Student: The starting design is an antibody Fv against a Bacillota protein with a ribosomal protein eL8/eL30/eS12/Gadd45 domain.

Target: MTDKIYGMIGLSRKSGSLVLGFDLVEEQIKKKKLHLVIFTSDSSEKGRNHLIQLCDAYEVKYLEHGSKQELGKILNKLEVSFVGIRDKNMAGYIIKHD

Starting design: VH: QVQLVQSGAEVKKPGASVKVSCKASGYTSTNVLIEWVRQAPRQGLEWMGEINLFNRYKRLNQKFKDRVTMTRDTSTSTVYMELSSLRSEDTAVYYCARSEGRLGMAYWGQGTLVTVSS VL: DIVMTQTPLSLSVTPGQPASISCRSSQSLYFEPGILSLYWYLHKPGQPPQLLIYEGSKRFSGVPDRFSGSGSGTDFTLKISRVEAEDVGVYYCMQRFDSPKTFGGGTKVEIK

Co-folded model of the target and the binder:
């Protein structure tokens, strides 16, 4: 069974809508460029707490999905703990299938 | 209208567990964060943790992580807080609260008294 | 953990007179420019806590304008310009800058 959320994350990357990693996600939240932040179940507690507070402050939605190893594999990286979605419709699709 | 309705008061013996429910209604978002706060007699307020009603996010106060389990049932819009290995010091009123963006814990349940006595 | 220290422990106030409650945090609560992670709650007997002030100075919906919050960095004040009988209870400051979220020890406000 293909994971619909991982599928859309992959499509978001191909379309230029995906933001990778803690630092860039943080930056893009503050610039009001993201409609969704996704963090993995095994992401760092400090990183999650910081980004969640930032999402609340800038009214960005967030959700938890997958593991850093799984998300890394989808994105051809060793590990990825945090991503952001720029496109409103792609973010909406992920939220609907969570 | 946001409402949080908690399960009723419970009396428990030391060593037992208690599971308090919190049913949320009146929300318009799929991102509903429920917080748990307790107050022991003549004590202040103590944050226990938080759980999202609709996704896998949860976060526990490390003080309780070995004894607290938070779960949810999205079909009934209900979250649960279970505290195990109860001691008399766990006698408290347990509150759930909905966190609302920058407002934080803006809406609170009525509280659930848990009494631990031999 | 961030320690929140409130003073005084209790206040006894003549109706119609002002009251002032102090809260000090063990570190700065500025999360971002313009975002202060400091909150005030009132806990009346027999009721759940209720939000009064968010982000240091912003009144929650329905909170009378006799309540005001101020302060910066690590020093915060809640003021009640004219205390009324309905204001009796225990006031708590709370921080959400870092986990765990922590409350001050409380300030009991009573009417003389």
């Amino acid at each position: 069974m293909t994971d619909k959320i991982y599928g859309m994350i992959g499509l978001s990357r191909k379309s230029g809508s995906l933001v990778l990693g803690f630092d860039l996600v943080e930056e893009q939240i503050k610039k009001k460029k993201l409609h969704l932040v996704i963090f993995t179940s095994d992401s760092s507690e400090k990183g999650r707490n910081h980004l969640i507070q930032l999402c609340d402050a800038y009214e960005v939605k967030y959700l938890e999905h997958g593991s850093k190893q799984e998300l890394g594999k989808i994105l051809n990286k060793l590990e990825v703990s945090f991503v952001g979605i720029r496109d409103k419709n792609m973010a909406g699709y992920i939220i609907k299938h969570d | 209208q946001v409402q949080l309705v908690q399960s009723g008061a419970e009396v428990k013996k030391p060593g037992a567990s208690v599971k308090v429910s919190c049913k949320a209604s009146g929300y318009t978002s799929t991102n509903v964060l429920i917080e748990w706060v307790r107050q022991a007699p003549r004590q202040g307020l103590e944050w226990m943790g938080e759980i999202n009603l609709f996704n896998r996010y949860k976060r526990l106060n490390q003080k309780f992580k070995d004894r607290v389990t938070m779960t949810r049932d999205t079909s009934t819009s209900t979250v649960y807080m279970e505290l195990s290995s109860l001691r008399s010091e766990d006698t408290a009123v347990y509150y759930c609260a909905r966190s609302e963006g920058r407002l934080g814990m803006a809406y609170w349940g009525q509280g659930t008294l848990v009494t631990v006595s031999s | 953990d961030i320690v929140m220290t409130q003073t005084p422990l209790s206040l006894s106030v003549t109706p119609g007179q002002p009251a002032s409650i102090s809260c000090r945090s063990s570190q700065s609560l500025y999360f971002e420019p313009g975002i202060l992670s400091l909150y005030w709650y009132l806990h009346k007997p027999g009721q759940p806590p209720q939000l009064l002030i968010y982000e240091g100075s912003k009144r929650f919906s329905g909170v009378p304008d006799r309540f005001s919050g101020s302060g910066s960095g690590t020093d915060f004040t809640l003021k009640i310009s004219r205390v009324e009988a309905e204001d009796v209870g225990v006031y708590y400051c709370m921080q959400r800058f870092d986990s765990p979220k922590t409350f001050g020890g409380g300030t009991k406000v009573e009417i003389k």

How does it sit, numbering sequentially along each chain?

Tutor: VH N55, R56 and Y57 rest on target strand residues L63, E64 and F39, respectively. Along a target helix, VH Y57 meets I52, VH R59 meets N49, VH R102 and VL I35 meet A57, and VL F31 covers H50, Q53 and L54. Salt bridges join VL E32 to target K30 and VL R96 to target D56. These structures and all binding effects are computed, so treat them as plausible guesses rather than measurements.

Student: What's the verdict on F to L at VL position 97 with D to Q at VL position 98?

Tutor: Neutral. Predicted binding is about unchanged. VL 97 hydrogen-bonds to target Q53 through its backbone, which leucine can also do. VL Q98 gives up only faint contacts with target N49 and Q53. The start remains our template, the design that changes are built on.

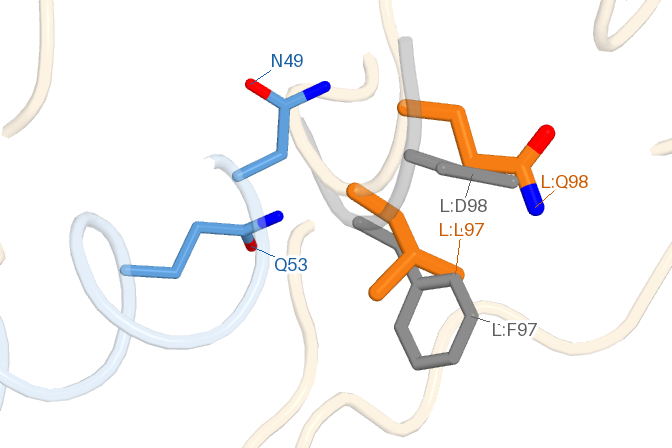
F to L at VL 97 and D to Q at VL 98 near target N49 and Q53, with old side chains gray, new ones orange and target residues blue. Each close-up shows one of several predicted models, with close polar atoms joined by dashes; the text follows the consensus of the predictions, so the two can differ.

Student: What is the binding consequence of S to T at VL position 99?

Tutor: None, as modelled. Serine grazes target E45 and N49, while threonine hydrogen-bonds to N49. VH R59 stops resting on that residue, perhaps cancelling the gain.

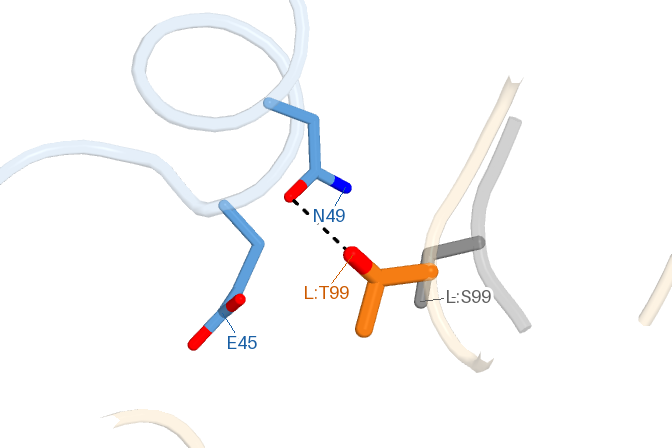
S to T at VL 99, beside target E45 and N49.

Student: Does F to W at VH position 54 with F to E at VL position 31 favour binding or disfavour it?

Tutor: Disfavours it, in the prediction, and no reliable pose emerges. VH F54 only brushes target D98, but VL F31 covers target H50, Q53 and L54. A charge on that partly nonpolar patch may be costly, though the two changes aren't separated.

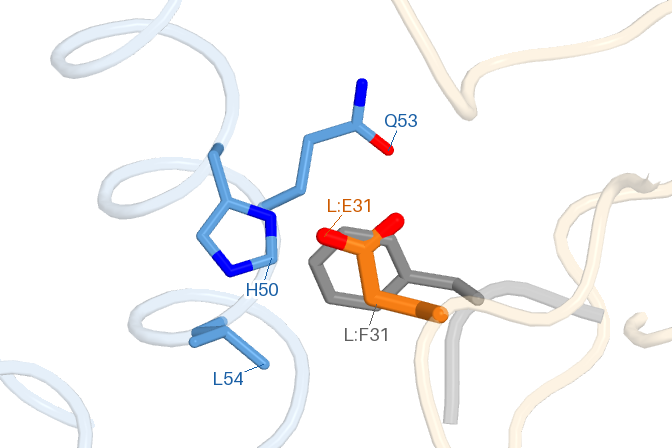
F to E at VL 31, with target H50, Q53 and L54.

Student: What's the verdict on T to I at VH position 30 with F to D at VH position 54?

Tutor: Favourable: predicted binding improves, making this the template. VH T30 hardly reaches target I95, whereas isoleucine lies against target E59, V60 and K61, its backbone hydrogen-bonding to K61. VH N31 also gains contacts with target V60 and K61. VH D54 lightly touches target D98, as phenylalanine does, and now K61 too. Either added nonpolar packing or an acid near lysine could help.

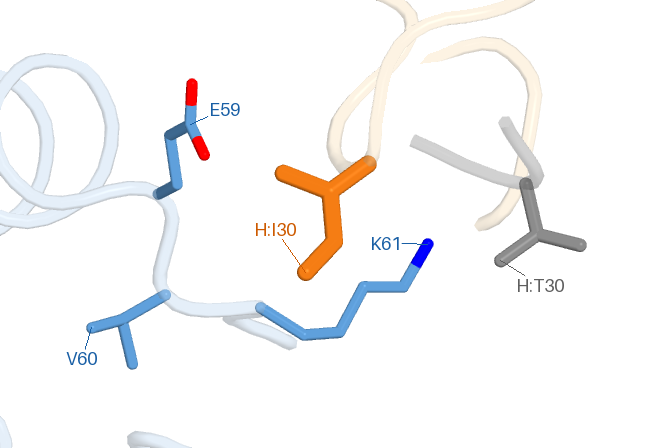
T to I at VH 30 near target E59, V60 and K61, with the old binder laid onto the new pose.

Student: Describe the binding consequence of N to I at VH position 55.

Tutor: Decline, as predicted. Asparagine hydrogen-bonds to the backbone of target Y62 and leans on L63. Isoleucine touches both, but its side chain cannot make that bond, which probably matters. VH I30 also loses part of its hold.

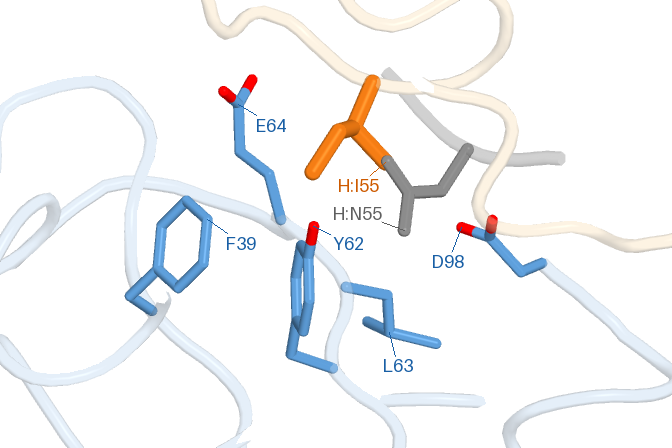
N to I at VH 55, near target Y62, L63 and E64.

Student: Does N to V at VH position 31 favour binding or disfavour it?

Tutor: It is predicted to disfavour it strongly. Asparagine hydrogen-bonds to the target backbone at V60 and Y62 while nestling against K61 and Y62. Valine yields no trustworthy pose, plausibly because it has no polar group to offer that backbone.

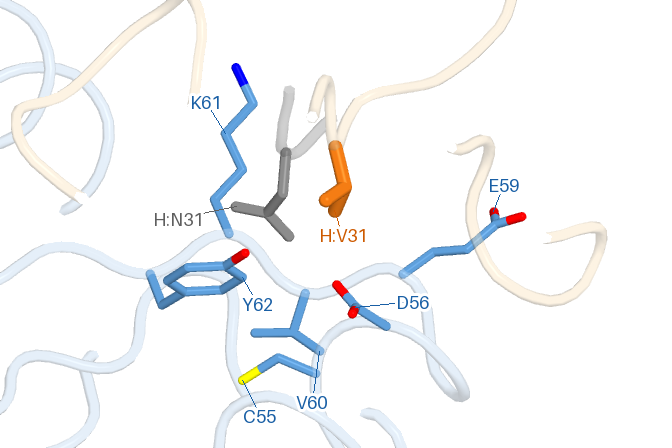
N to V at VH 31, near target V60, K61 and Y62.

Student: What's the verdict on R to K at VH position 56 with L to N at VL position 36?

Tutor: Favourable: modelled binding improves, and this becomes the template. Either side chain at VH 56 just skims target E64, and neither at VL 36 keeps a target contact. VL R96 gains packing against target Q53, but the contacts don't readily explain the improvement.

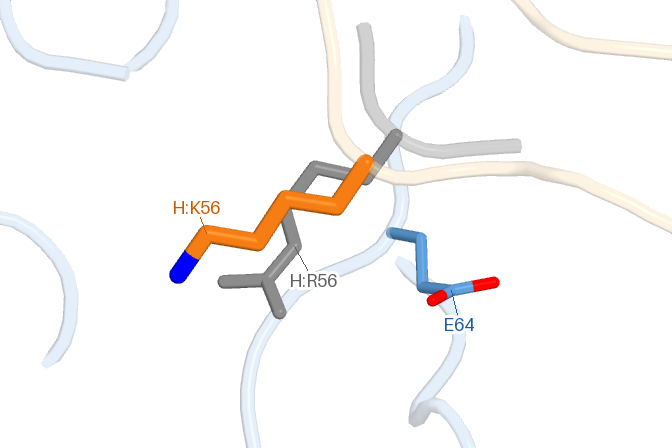
R to K at VH 56, beside target E64.

Student: A verdict on the binding consequence of G to I at VH position 104?

Tutor: Improvement, as computed, so the template takes it. Glycine has no lasting target contact, and isoleucine only brushes target D56. Nearby VH R102 gains a hydrogen bond to the backbone of target A57. Replacing flexible glycine may steady this CDR-H3 loop.

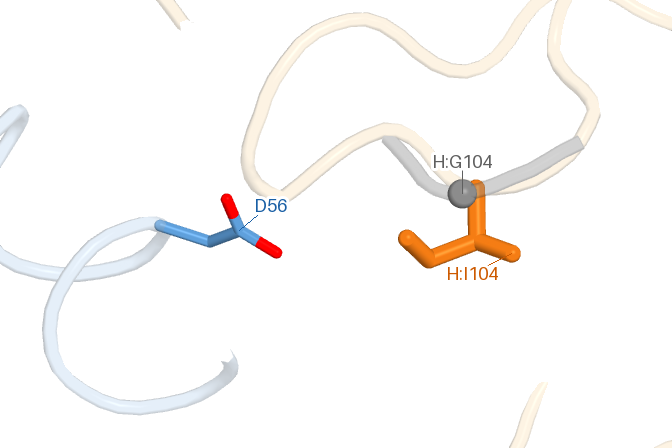
G to I at VH 104, beside target D56.

Student: Does S to D at VH position 29 with Y to F at VH position 57 favour binding or disfavour it?

Tutor: Neither, the prediction suggests. Aspartate grazes target K61, where serine has no steady contact. Phenylalanine keeps tyrosine's packing against target F39, I52 and Y62, so the ring seems to matter more than the hydroxyl.

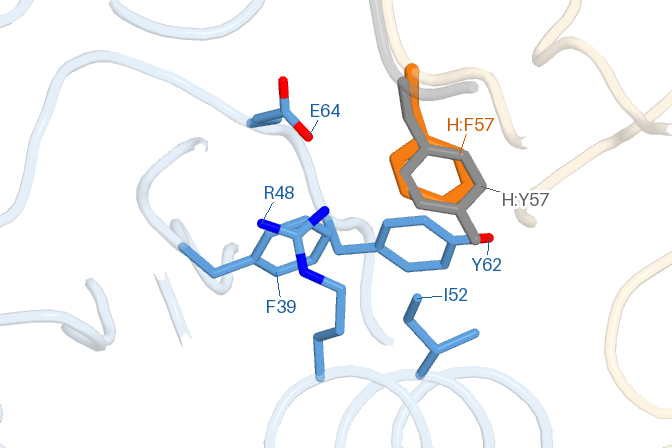
Y to F at VH 57, with target F39, I52 and Y62.

Student: What's the verdict on N to Q at VH position 31?

Tutor: Neutral, with similar expected binding. Glutamine loses asparagine's contacts with target V60 and K61 but keeps the hydrogen bond to the Y62 backbone. Unlike valine, it still offers an amide. New backbone bonds from VH S29 to target K61 and VH K56 to target D98 may also compensate.

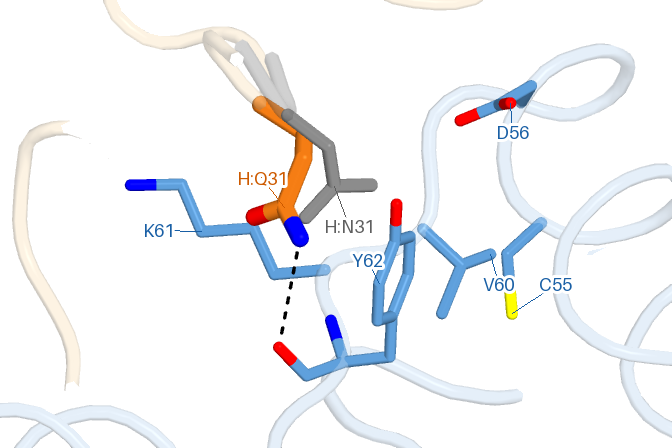
N to Q at VH 31, near target V60, K61 and Y62.

Student: What is the binding consequence of R to S at VH position 102 with S to D at VL position 99?

Tutor: None is predicted. VH S102 loses arginine's bond to the backbone of target A57, and VL D99 replaces a faint contact with a like charge near target E45. Both positions appear tolerant.

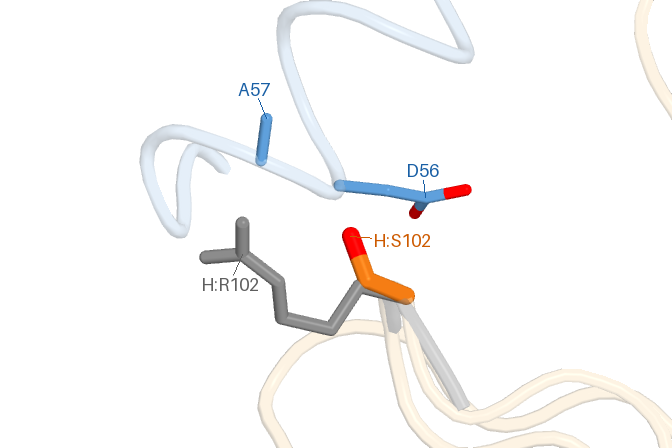
R to S at VH 102, beside target D56 and A57.

Student: Does N to F at VH position 55 with R to G at VL position 96 favour binding or disfavour it?

Tutor: Disfavours it heavily, as modelled. Phenylalanine lies against target K61 and I95, abandoning the bond to the Y62 backbone. Glycine removes the salt bridge to target D56 and most contact with Q53. Either loss could be responsible.

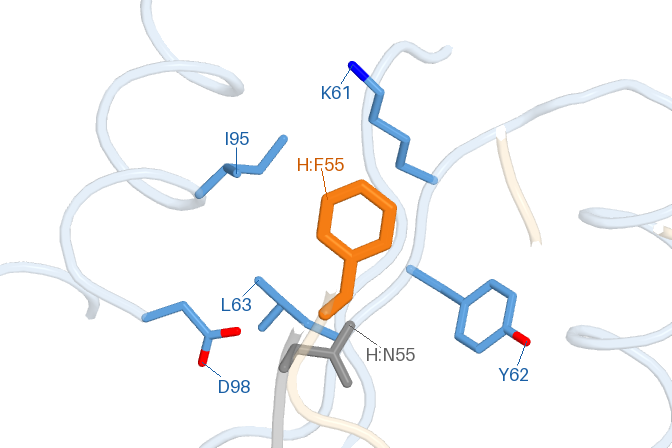
N to F at VH 55, near target K61, Y62, L63 and I95.

Student: What's the verdict on T to S at VH position 28?

Tutor: Neutral. Computed binding hardly moves, and neither residue holds a target contact. The backbone bond from VH I30 to target K61 disappears, suggesting it is dispensable.

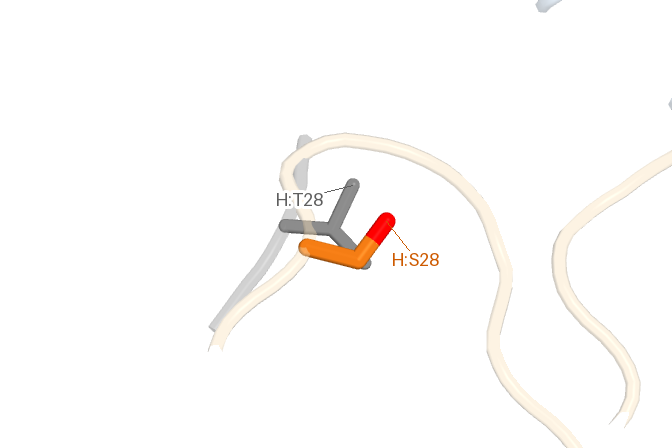
T to S at VH 28, with no target residue close enough to draw.

Student: A verdict on the binding consequence of R to Q at VL position 96 with F to H at VL position 97?

Tutor: Decline, by prediction. Glutamine hydrogen-bonds to target Q53 but loses arginine's salt bridge to D56. Histidine, like phenylalanine here, only skims target N49 and Q53. The missing charge is a reasonable suspect, although several VH contacts also shift.

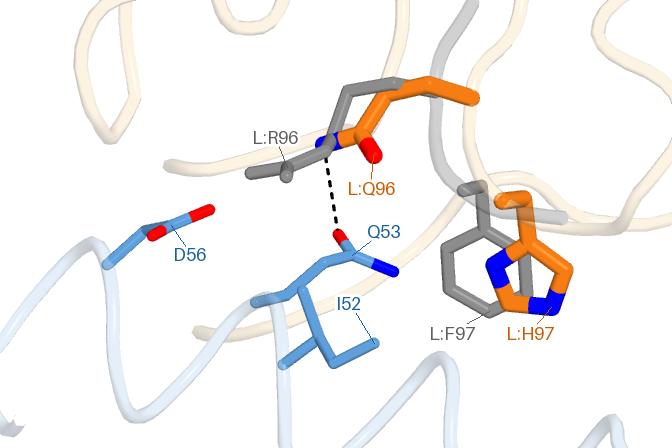
R to Q at VL 96 and F to H at VL 97, with target I52, Q53 and D56.

Student: Does R to K at VL position 96 with F to Y at VL position 97 favour binding or disfavour it?

Tutor: Disfavours it, with far weaker predicted binding. Yet lysine keeps arginine's contacts with target Q53 and D56, and tyrosine's backbone bonds to Q53. VH I30 and R102 lose hydrogen bonds, but each loss also occurs in a neutral design, so the contacts leave this large drop unexplained.

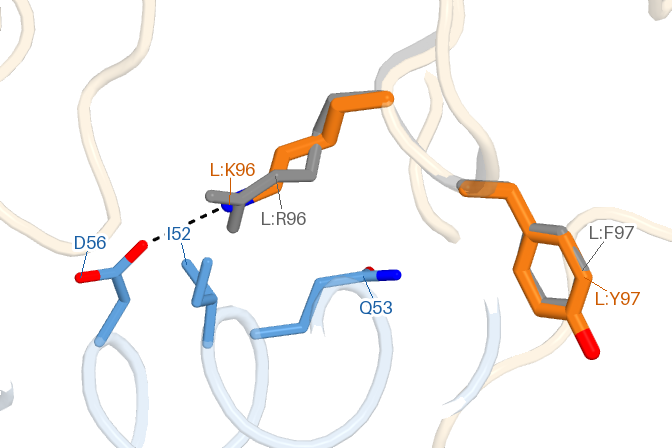
R to K at VL 96 and F to Y at VL 97, with target I52, Q53 and D56.

Student: What's the verdict on N to R at VH position 55?

Tutor: Neutral: expected binding is much the same. Arginine brings a like charge near target K61, but packs against K61, L63 and I95 and keeps the bond to the Y62 backbone. Isoleucine and phenylalanine both lack that bond, which suggests this position wants a hydrogen-bond donor.

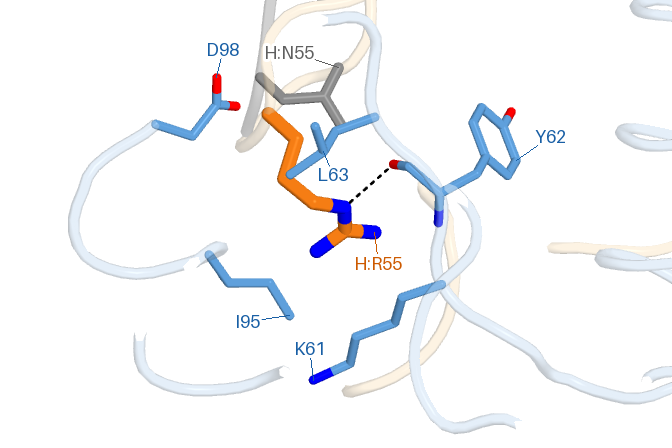
N to R at VH 55, near target K61, Y62, L63 and I95.

Student: Which design ranks highest overall?

Tutor: The template carrying VH I30, D54, K56 and I104 with VL N36. Its predicted binding is far better than the start's, and its confidently modelled interface includes a salt bridge from VH D54 to target K61.

Its sequence: VH: QVQLVQSGAEVKKPGASVKVSCKASGYTSINVLIEWVRQAPRQGLEWMGEINLDNKYKRLNQKFKDRVTMTRDTSTSTVYMELSSLRSEDTAVYYCARSEGRLIMAYWGQGTLVTVSS VL: DIVMTQTPLSLSVTPGQPASISCRSSQSLYFEPGINSLYWYLHKPGQPPQLLIYEGSKRFSGVPDRFSGSGSGTDFTLKISRVEAEDVGVYYCMQRFDSPKTFGGGTKVEIK

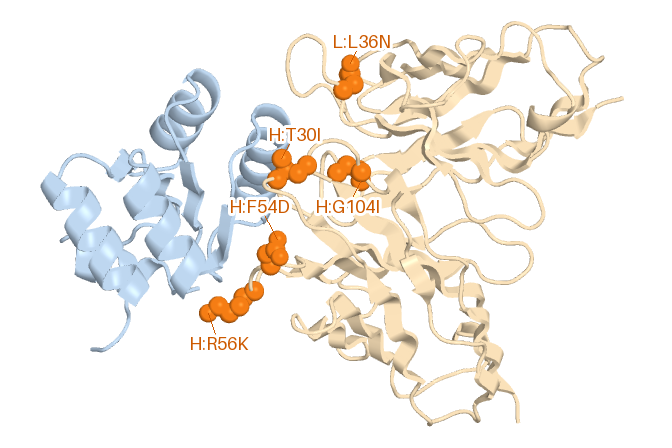
The whole final complex, with the target pale blue, the binder pale orange and side chains differing from the start as orange spheres.

Student: So what does this target want from a binder?

Tutor: The predictions favour hydrogen-bond donors facing the target backbone around V60 and Y62: asparagine or glutamine at VH 31, and asparagine or arginine at VH 55. Nearby, they favour nonpolar VH I30 together with acidic VH D54. Isoleucine beats glycine at VH 104, and VH K56 with VL N36 helps as a pair, despite little direct contact.

The best-ranked designs also keep an aromatic ring at VH 57 against target F39, I52 and Y62, phenylalanine at VL 31 on the target helix, and arginine at VL 96 opposite target D56. The predictions argue against purely hydrophobic side chains at VH 31 and 55. On the less certain evidence of paired changes, they also discourage an acid at VL 31 and replacing VL R96, even with lysine.